# A Nanobody Against a Bacterial Single-Stranded DNA-Binding Protein

Target, the single-stranded DNA-binding protein from Bacteria: MASFNKVMFMGNLTRDPELRYTPGGLAVCNFDIAVNSSFKSQKDDGKDETLFIRITTFNKQAENCGQYLKKGRPVFVEGRLSISNWQGEDGVKRYRTEVIAQLVQFLGGGASEGNYSEASQETSKTVDISSIDEISDDEIPF

Starting nanobody, with both chains numbered sequentially as shown: QVQLQESGGGLVQPGGSLRLSCAASGTGSNLPLMGWYRQAPGKERELVASIRFDDSTYYAESVEGRFTISRDNVKNTLYLQMNSLKPEDTAMYYCRDEYNESWGQGTQVTVSS

In silico complex, binder last:
Amino acid sequence: MASFNKVMFMGNLTRDPELRYTPGGLAVCNFDIAVNSSFKSQKDDGKDETLFIRITTFNKQAENCGQYLKKGRPVFVEGRLSISNWQGEDGVKRYRTEVIAQLVQFLGGGASEGNYSEASQETSKTVDISSIDEISDDEIPF
Amino acid sequence: QVQLQESGGGLVQPGGSLRLSCAASGTGSNLPLMGWYRQAPGKERELVASIRFDDSTYYAESVEGRFTISRDNVKNTLYLQMNSLKPEDTAMYYCRDEYNESWGQGTQVTVSS
């Protein structure tokens, strides 16, 4: 039986990422992004919809996300949708929805013009990270 | 809460083979990062092998070429095929759900004459 699970989101981090390591030294990074509706209500009365979605990354990608992403930073994320469930001690079934990232591309309005701000250490670092992330995300052995 | 149950350990002679299994329950989705760890007497627990959601793998240098991690997403089961076993491989082997930070109870592997 064939199946397919792919989602893509572009949005901004709602808070700083949470980076942790397993006992074996494998990195795991979680962050949340807000995705505003590109589809405004015809009434335009403040009913813009925002999707909040948790992103989970592993290994080198997790280290890059944890080191370089901050609250407010725009990203593009491609991955698979995962809905985990469990039953609490009260017998109630609960769910957690998240994206297991395959690709995270760091975006940045200011960073896209890094050659204009080469004197700035923060701008140069951001540009380098974006370039590195585009190159390395599919070659990590983990 | 994810629950993990290992099996397949036992006593084996040097050069022999064993296949460990780890059945996962208590989840309705694939586990994105799983690992096998081992702990020999008097030593710290160490990562032996891991497997990601995309089936990419990692092996500790001491077992590379001899051990193979794999999984069956339909059965939600993680495997460790151990070949060319050495006395140094004697340890309690644990599977771990690295994302949910859950451990199994372990299965003993003993390599002795």
């Amino acid at each position: 039986m064939a199946s397919f699970n792919k989602v893509m989101f572009m949005g901004n981090l709602t808070r700083d990422p949470e980076l942790r390591y397993t006992p074996g030294g494998l990195a795991v990074c979680n962050f949340d992004i807000a995705v505003n509706s590109s589809f405004k209500s015809q009434k335009d009365d403040g009913k813009d919809e925002t999707l909040f979605i948790r992103i989970t990354t592993f290994n080198k990608q997790a280290e890059n996300c944890g080191q370089y992403l901050k609250k407010g930073r725009p990203v593009f994320v491609e991955g698979r949708l995962s809905i985990s469930n469990w039953q609490g001690e009260d017998g109630v079934k609960r769910y957690r929805t998240e994206v297991i990232a395959q690709l995270v591309q760091f975006l940045g309005g200011g960073a896209s013009e890094g050659n204009y701000s080469e004197a700035s250490q923060e701008t140069s670092k951001t540009v380098d990270i974006s370039s590195i992330d585009e190159i390395s995300d599919d070659e990590i052995p983990f | 809460q994810v629950q993990l149950q290992e099996s397949g350990g036992g006593l084996v002679q040097p050069g022999g083979s064993l296949r460990l299994s780890c059945a996962a329950s208590g989840t309705g989705s694939n586990l994105p990062l799983m690992g096998w760890y081992r702990q020999a007497p008097g030593k710290e627990r160490e990562l032996v092998a891991s497997i990601r959601f995309d089936d990419s793998t990692y092996y500790a240098e001491s077992v590379e070429g001899r051990f193979t991690i794999s999984r069956d997403n339909v059965k939600n089961t993680l495997y460790l095929q151990m070949n060319s076993l050495k006395p140094e491989d004697t340890a309690m082997y644990y599977c771990r759900d690295e994302y949910n930070e859950s451990w199994g109870q372990g299965t003993q592997v003993t390599v002795s004459s």

Structures and outcomes alike are computed here, not measured: a model generates each interface, and the effect on binding is predicted by scoring it.

## Ser29Ile + Pro32Phe

Q: When comparing with the template, which for now is the starting nanobody, could you kindly tell me if the Ser29Ile + Pro32Phe version has improved predicted binding to the target?

A: No, predicted binding is on a par, so the template stays as it is. Both swaps sit in CDR1. Ser29 hydrogen-bonds to the target's Ser84, and Ile29 finds no steady partner. Pro32 packs against the target's Phe58 and Ile100; Phe32 keeps both and also reaches Ser82 and Glu98. Elsewhere, the binder's Thr27 gains contact with the target's Trp86, while the binder's Asn100 loses its hydrogen bond to the target's Arg96. Perhaps the wider aromatic contact pays for the lost polar ones, but the pair can't be separated.

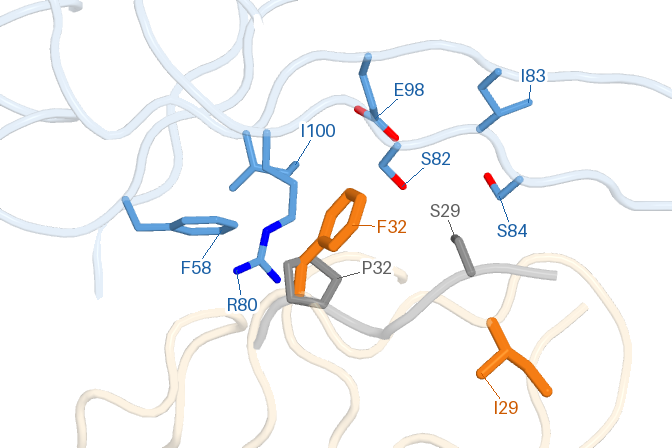
Close-up of Ser29Ile + Pro32Phe, with the old side chains in gray, the new ones in orange and the target's residues, including Phe58, Ser84 and Ile100, in blue. In every panel, a dashed line is a polar contact in that particular model; only those that persist from model to model count as bonds in the text.

## Arg52Ile + Glu98Asp

Q: Suppose Arg52Ile + Glu98Asp were introduced into the binder. What would happen to its binding?

A: It would likely improve, by a plain margin in the prediction, and this variant becomes the template. In CDR2, Arg52 only grazes the target's Asn59, whereas Ile52 packs against the target's Phe58. A greasy side chain plausibly suits that aromatic neighbor better than a charged one. In CDR3, Asp98 keeps what Glu98 has: a hydrogen bond from its backbone to the target's Arg20, and packing on Thr22. The surroundings shift too. Tyr58 gains the target's Leu26, while Leu33 and Leu47 let go of it and Tyr37 stops packing on Gly24. How much each swap contributes is unknown.

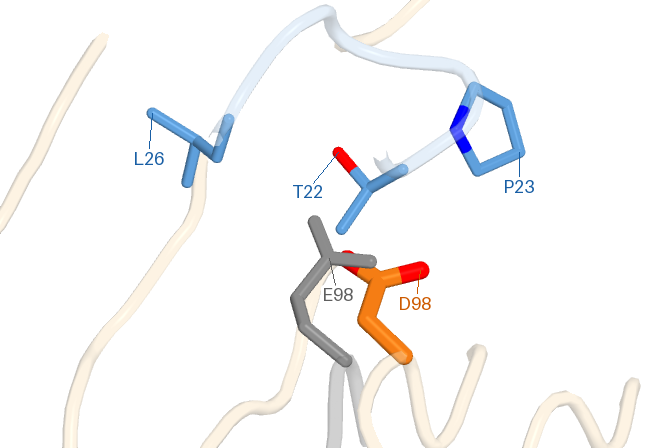
Close-up of Glu98Asp, with the target's Thr22, Pro23 and Leu26.

## Phe53Ile + Tyr99Pro

Q: Relative to the template, would Phe53Ile + Tyr99Pro be expected to raise or lower binding to the target?

A: Lower it, most likely, and by a large amount; the template is kept. Phe53, in CDR2, packs on the target's Arg80 and Ile100. Tyr99, in CDR3, does far more: its backbone hydrogen-bonds to the target's Arg20, its ring packs on Val28, Thr56 and Glu98, and its side chain hydrogen-bonds to Asn30, Thr56 and Glu98. With both swaps in place, the model can't settle on a trustworthy placement, so there are no new contacts to read. Proline has neither an aromatic ring nor a hydroxyl, which may explain part of the loss, though Ile53 could share the blame.

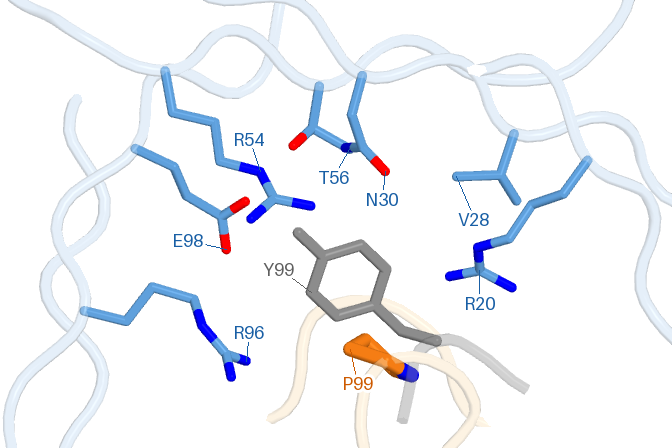
Close-up of Tyr99Pro, with target residues including Arg20, Asn30, Thr56 and Glu98.

## Leu33Ala + Tyr58Lys

Q: Does the Leu33Ala + Tyr58Lys variant represent an improvement in predicted binding to the target?

A: Yes, a plain improvement, and it becomes the template. Ala33, in CDR1, still packs on the target's Phe58 as Leu33 does, only with less bulk. In CDR2, Tyr58 packs on the target's Leu26 and hydrogen-bonds to Asn59; Lys58 trades both for a hydrogen bond from its side chain to the backbone of Gly24. Around them, Tyr37 packs on Gly24 again and Ile52 picks up Leu26. On the debit side, Thr27 loses a hydrogen bond to the backbone of the target's Asn85, and Phe53 loses Arg80. The smaller alanine may give its neighbors room to settle, but the contacts don't show which swap matters more.

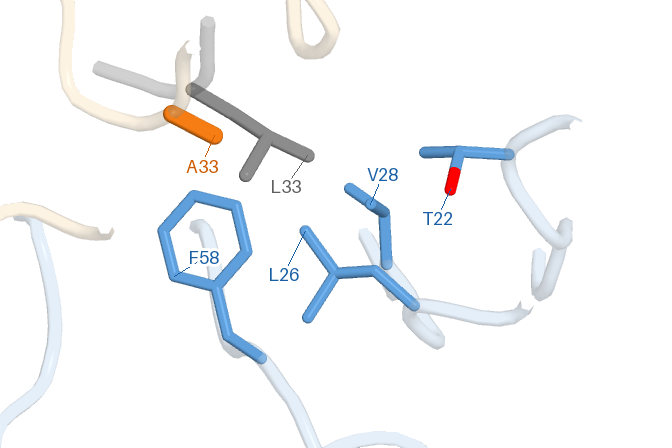
Close-up of Leu33Ala, with the target's Thr22, Leu26, Val28 and Phe58.

## Gly26Ala + Asp98Ser

Q: How's predicted binding affected by Gly26Ala + Asp98Ser?

A: Negatively, and heavily; the template doesn't change. Gly26, in CDR1, makes only marginal contact with the target's Asn85 and Trp86. Asp98 holds Arg20 through its backbone and packs on Thr22. For the double variant, no reliable arrangement emerges. Serine carries no negative charge to set near the target's positive Arg20, which is a possible reason. Still, the recorded hydrogen bond there comes from the backbone, and Ala26 isn't cleared either.

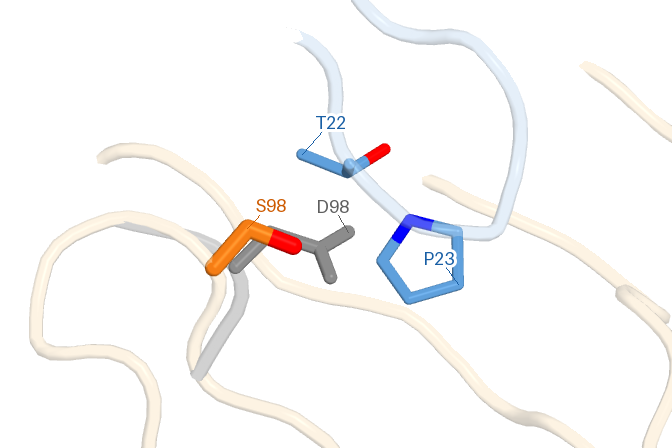
Close-up of Asp98Ser, the variant laid onto the earlier design's pose, with the target's Thr22 and Pro23.

## Thr27Tyr + Ser29Gly

Q: Does Thr27Tyr + Ser29Gly do anything to predicted binding at all?

A: Yes, it strengthens it plainly, and this variant becomes the template. Both swaps are in CDR1. Thr27 has only slight contact with the target's Ser84 and Asn85, but Tyr27 hydrogen-bonds to Ser84 and packs on both Ser84 and Trp86. An aromatic ring with a hydroxyl plausibly suits a tryptophan next to a serine. Ser29 packs on Ser84, while Gly29 merely skims Ile83 and Ser84, so that swap gives up contact. Farther off, the binder's Tyr99 gains a hydrogen bond to the target's Arg54. Tyr27 is the likelier source of the gain, though the two aren't tested apart.

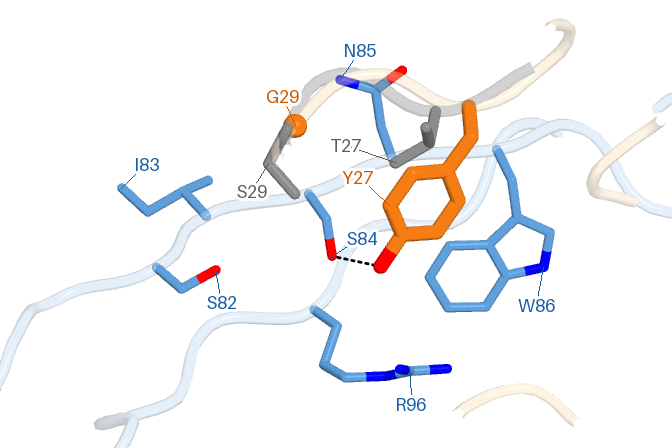
Close-up of Thr27Tyr + Ser29Gly, with target residues including Ser84, Asn85 and Trp86.

## Asp98Tyr + Tyr99Val

Q: When comparing with the template, could you kindly tell me if the Asp98Tyr + Tyr99Val version has improved predicted binding to the target?

A: No, predicted binding has declined, and by a lot, so the template holds. These are neighbors in CDR3. Asp98 offers its backbone hydrogen bond to the target's Arg20 and its packing on Thr22. Tyr99 now packs on Val28, Thr56, Phe58 and Glu98, and its side chain hydrogen-bonds to Asn30, Arg54, Thr56 and Glu98. The model has no dependable placement for the variant. Valine can pack, but it can't form side-chain hydrogen bonds, a likely handicap among so many polar partners. Moving a tyrosine one position along evidently doesn't make up for it.

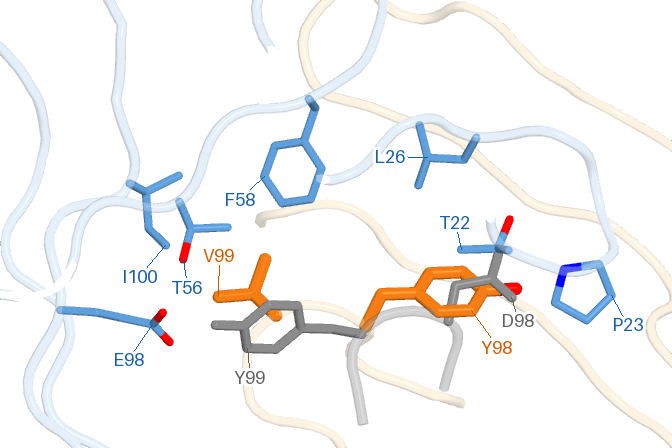
Close-up of Asp98Tyr + Tyr99Val, with target residues including Thr22, Thr56, Phe58 and Glu98.

## Asp98Thr + Tyr99Arg

Q: Suppose Asp98Thr + Tyr99Arg were introduced into the binder. What would happen to its binding?

A: It would probably weaken, and the predicted drop is large; the template remains. The same two CDR3 residues are replaced, so the same contacts are at stake, and again the interface can't be modelled with confidence. Arginine can form hydrogen bonds, which valine can't, yet the result is no kinder. One possible reason is that it swaps an aromatic ring for a positive charge near the target's own Arg54. Thr98, like serine and tyrosine before it, also removes the acid, so the two effects stay tangled.

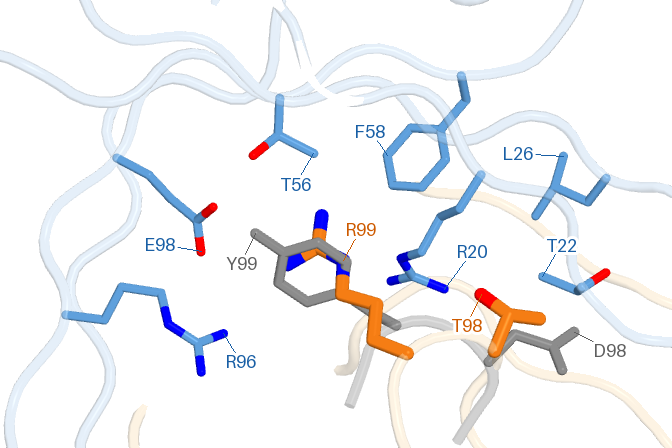
Close-up of Asp98Thr + Tyr99Arg, the variant laid onto the earlier design's pose, with target residues including Arg20, Thr22, Thr56 and Glu98.

## Gly28Lys + Ala33Gly

Q: Relative to the template, would Gly28Lys + Ala33Gly be expected to raise or lower binding to the target?

A: Lower it, most likely, and severely; the template stands. In CDR1, Gly28 lies close to the target, sharing a hydrogen bond with Asn85, backbone to backbone. Ala33 packs on the target's Phe58. No convincing pose is left for the variant. A long, charged lysine may simply be too much where a glycine sits so near the target. Gly33 also gives up the small side chain that touches Phe58, so the fault can't be pinned on one swap.

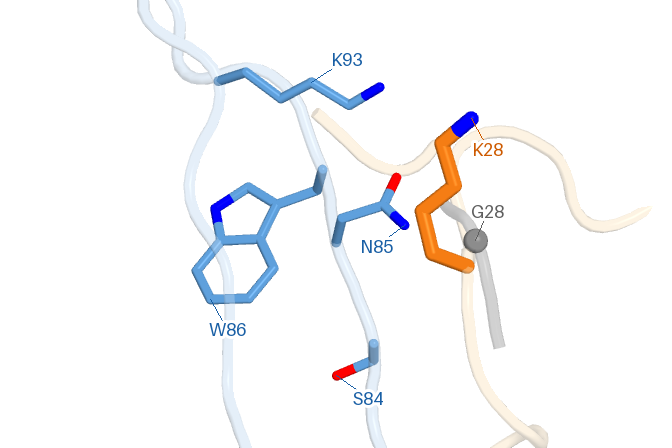
Close-up of Gly28Lys, the variant laid onto the earlier design's pose, with target residues including Ser84, Asn85 and Trp86.

## Gly26Phe + Arg96Phe

Q: Does the Gly26Phe + Arg96Phe variant represent an improvement in predicted binding to the target?

A: No, a regression, and a large one; the template is retained. This time there are contacts to inspect. Phe26, in CDR1, packs on the target's Trp86, where Gly26 has only faint contacts. In CDR3, Phe96 packs on the target's Pro23, just as the binder's Arg96 does. The losses are next door: Tyr27 gives up both its hydrogen bond to Ser84 and its packing on Trp86, and Pro32 loses Phe58. Perhaps the bulky Phe26 takes Tyr27's place at the tryptophan. Whether Phe96 does harm of its own is unclear.

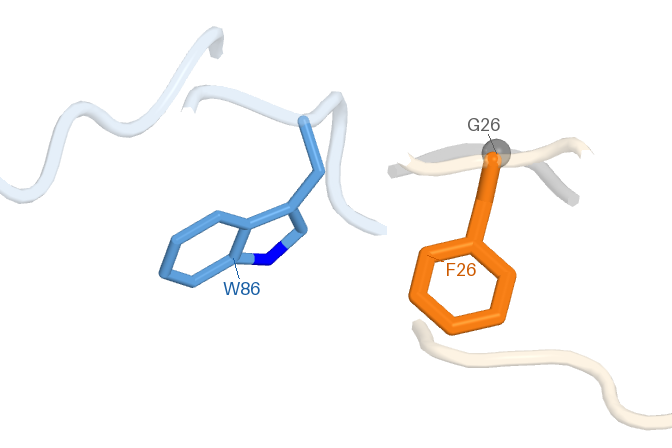
Close-up of Gly26Phe, with the target's Trp86.

## Phe53Tyr + Asp98Ser

Q: How's predicted binding affected by Phe53Tyr + Asp98Ser?

A: Negatively, by a wide margin, and the template is unchanged. Phe53, in CDR2, now packs on the target's Phe58, Ile100 and Gln102. Tyr53 keeps the ring and adds a hydroxyl, a modest change on paper. Asp98Ser is back as well, with a different partner from before, and once more the model fails to find a firm pose. The shared serine makes the missing acid a reasonable suspect, but Tyr53 is never tried without it.

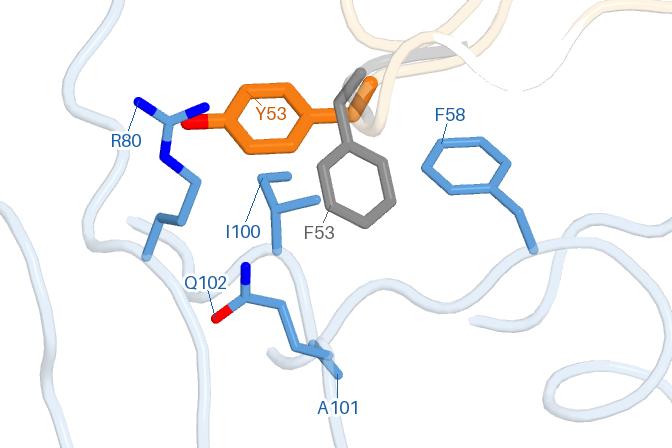
Close-up of Phe53Tyr, the variant laid onto the earlier design's pose, with target residues including Phe58, Arg80, Ile100 and Gln102.

## Tyr27Thr + Asp98Glu

Q: Does Tyr27Thr + Asp98Glu do anything to predicted binding at all?

A: Yes, it weakens it, plainly but not drastically, so the template is kept. Both swaps restore residues from the starting nanobody. Thr27 loses the hydrogen bond to the target's Ser84 and the packing on Trp86, returning to slight contact with Ser84 and Asn85. Glu98 retains the backbone hydrogen bond to Arg20 and the packing on Thr22, and even adds Leu26. Meanwhile Tyr99 stops packing on Phe58. The lost aromatic ring at position 27 is the more visible deficit, while the acid at 98, still present, may be why the interface survives.

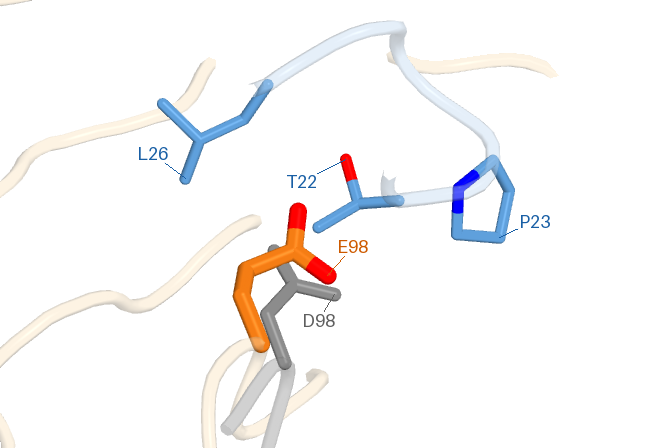
Close-up of Asp98Glu, with the target's Thr22, Pro23 and Leu26.

## Phe53Gly + Arg96Tyr

Q: When comparing with the template, could you kindly tell me if the Phe53Gly + Arg96Tyr version has improved predicted binding to the target?

A: No, predicted binding has declined, and greatly; the template carries on. Gly53 has no side chain to fill the space by the target's Phe58, Ile100 and Gln102, and only brushes Arg80. Tyr96 packs on Pro23, as the binder's Arg96 does, and adds Thr22. Beyond the swaps, Lys58 loses its hydrogen bond to the backbone of Gly24, and Tyr99 loses Val28 and its hydrogen bond to Asn30. The missing bulk at 53 is a plausible cause, but Tyr96 may also contribute.

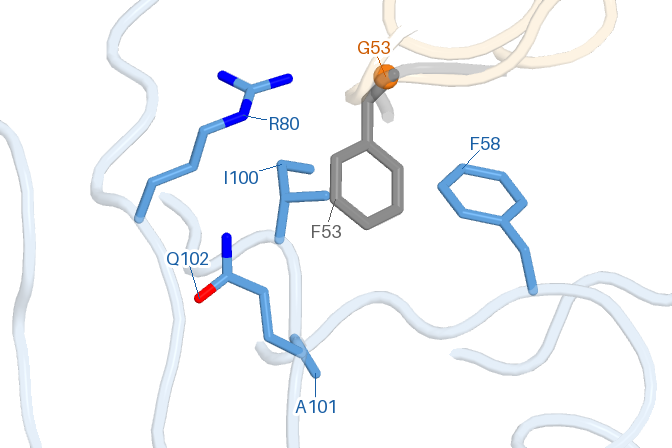
Close-up of Phe53Gly, with target residues including Phe58, Arg80, Ile100 and Gln102.

## Ile52Val + Phe53Trp

Q: Suppose Ile52Val + Phe53Trp were introduced into the binder. What would happen to its binding?

A: Probably little change at all in the prediction, and the template stays. Both swaps are in CDR2, and both keep the chemistry. Val52 packs on the target's Leu26 just as Ile52 does. Trp53 holds Phe58, Ile100 and Gln102 and adds Arg80. Like replaces like, apolar for apolar and aromatic for aromatic, which fits the level result, even if the extra contact brings no visible benefit.

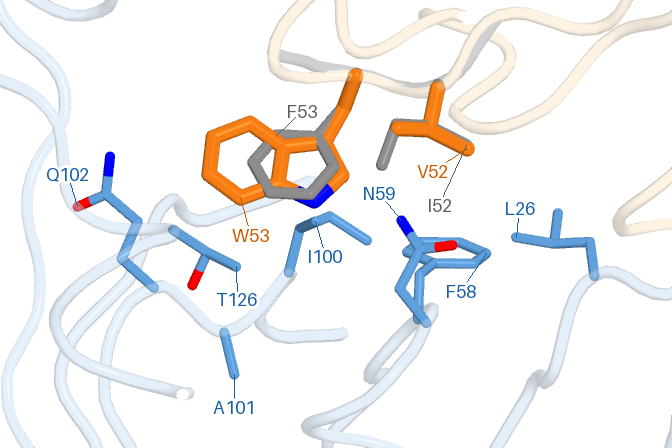
Close-up of Ile52Val + Phe53Trp, the old binder laid onto the new pose, with target residues including Leu26, Phe58, Ile100 and Gln102.

## Pro32Ser + Ile52Arg

Q: Relative to the template, would Pro32Ser + Ile52Arg be expected to raise or lower binding to the target?

A: Lower it, most likely, and sharply; the template is not replaced. Pro32, in CDR1, packs on the target's Phe58 and Ile100, and Ile52, in CDR2, packs on Leu26. The variant puts a small polar residue and a charged one at these apolar contacts, and the model can't place it reliably. That mismatch in polarity is a fair inference, with the share of each swap unresolved.

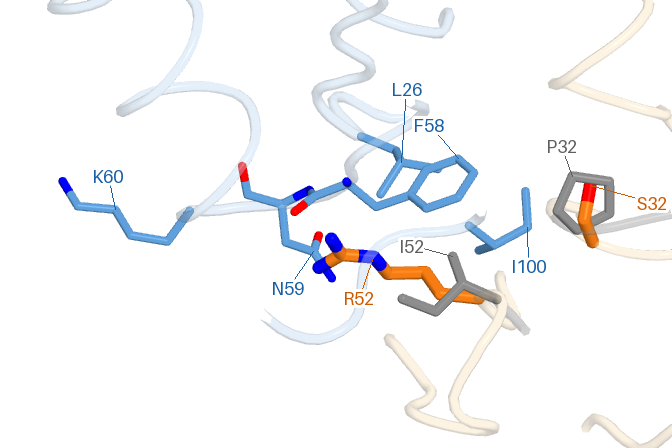
Close-up of Pro32Ser + Ile52Arg, the variant laid onto the earlier design's pose, with target residues including Leu26, Phe58 and Ile100.

## The best design

The overall best is the variant that brings in Thr27Tyr + Ser29Gly, on top of Arg52Ile + Glu98Asp and Leu33Ala + Tyr58Lys. Its predicted binding is far better than the starting nanobody's, and its interface is modelled with confidence.

Final nanobody: QVQLQESGGGLVQPGGSLRLSCAASGYGGNLPAMGWYRQAPGKERELVASIIFDDSTKYAESVEGRFTISRDNVKNTLYLQMNSLKPEDTAMYYCRDDYNESWGQGTQVTVSS

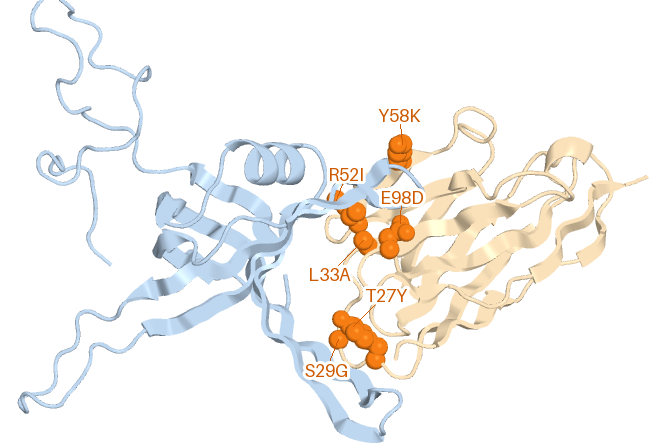
The whole final complex, with the target in pale blue, the binder in pale orange and the side chains that differ from the start as orange spheres.

## What this target wants from a binder

The predictions favor a tyrosine at position 99, which packs and hydrogen-bonds across the target's Asn30, Arg54, Thr56, Phe58 and Glu98. Proline, valine and arginine there all come with large losses, though always beside a second swap. Next door, position 98 favors an acid: aspartate and glutamate both hold the site near Arg20, while every variant with serine, threonine or tyrosine falls far.

Around the target's Leu26, Phe58 and Ile100, apolar side chains do best. Position 52 takes isoleucine or valine, and position 53 a large aromatic, phenylalanine or tryptophan; isoleucine and glycine at 53 accompany heavy losses, and tyrosine there remains unresolved. Position 32 accepts proline or phenylalanine, and a small alanine serves at 33. Lysine at 58 can reach the backbone of Gly24.

Along Ser84 to Trp86, tyrosine at 27 looks valuable, and glycines at 26 and 28 seem best left alone. Position 29 is more forgiving, since the hydrogen bond from its serine can go without an evident penalty. Arg96 of the binder is an open question, as both its replacements arrive with other disruptive swaps. Glu101, with its salt bridge to the target's Arg20, is never varied, so it's sensible to keep but unproven. Above all, the predictions advise against charge or lost bulk at the apolar contacts, and against losing the acid and the tyrosine in CDR3.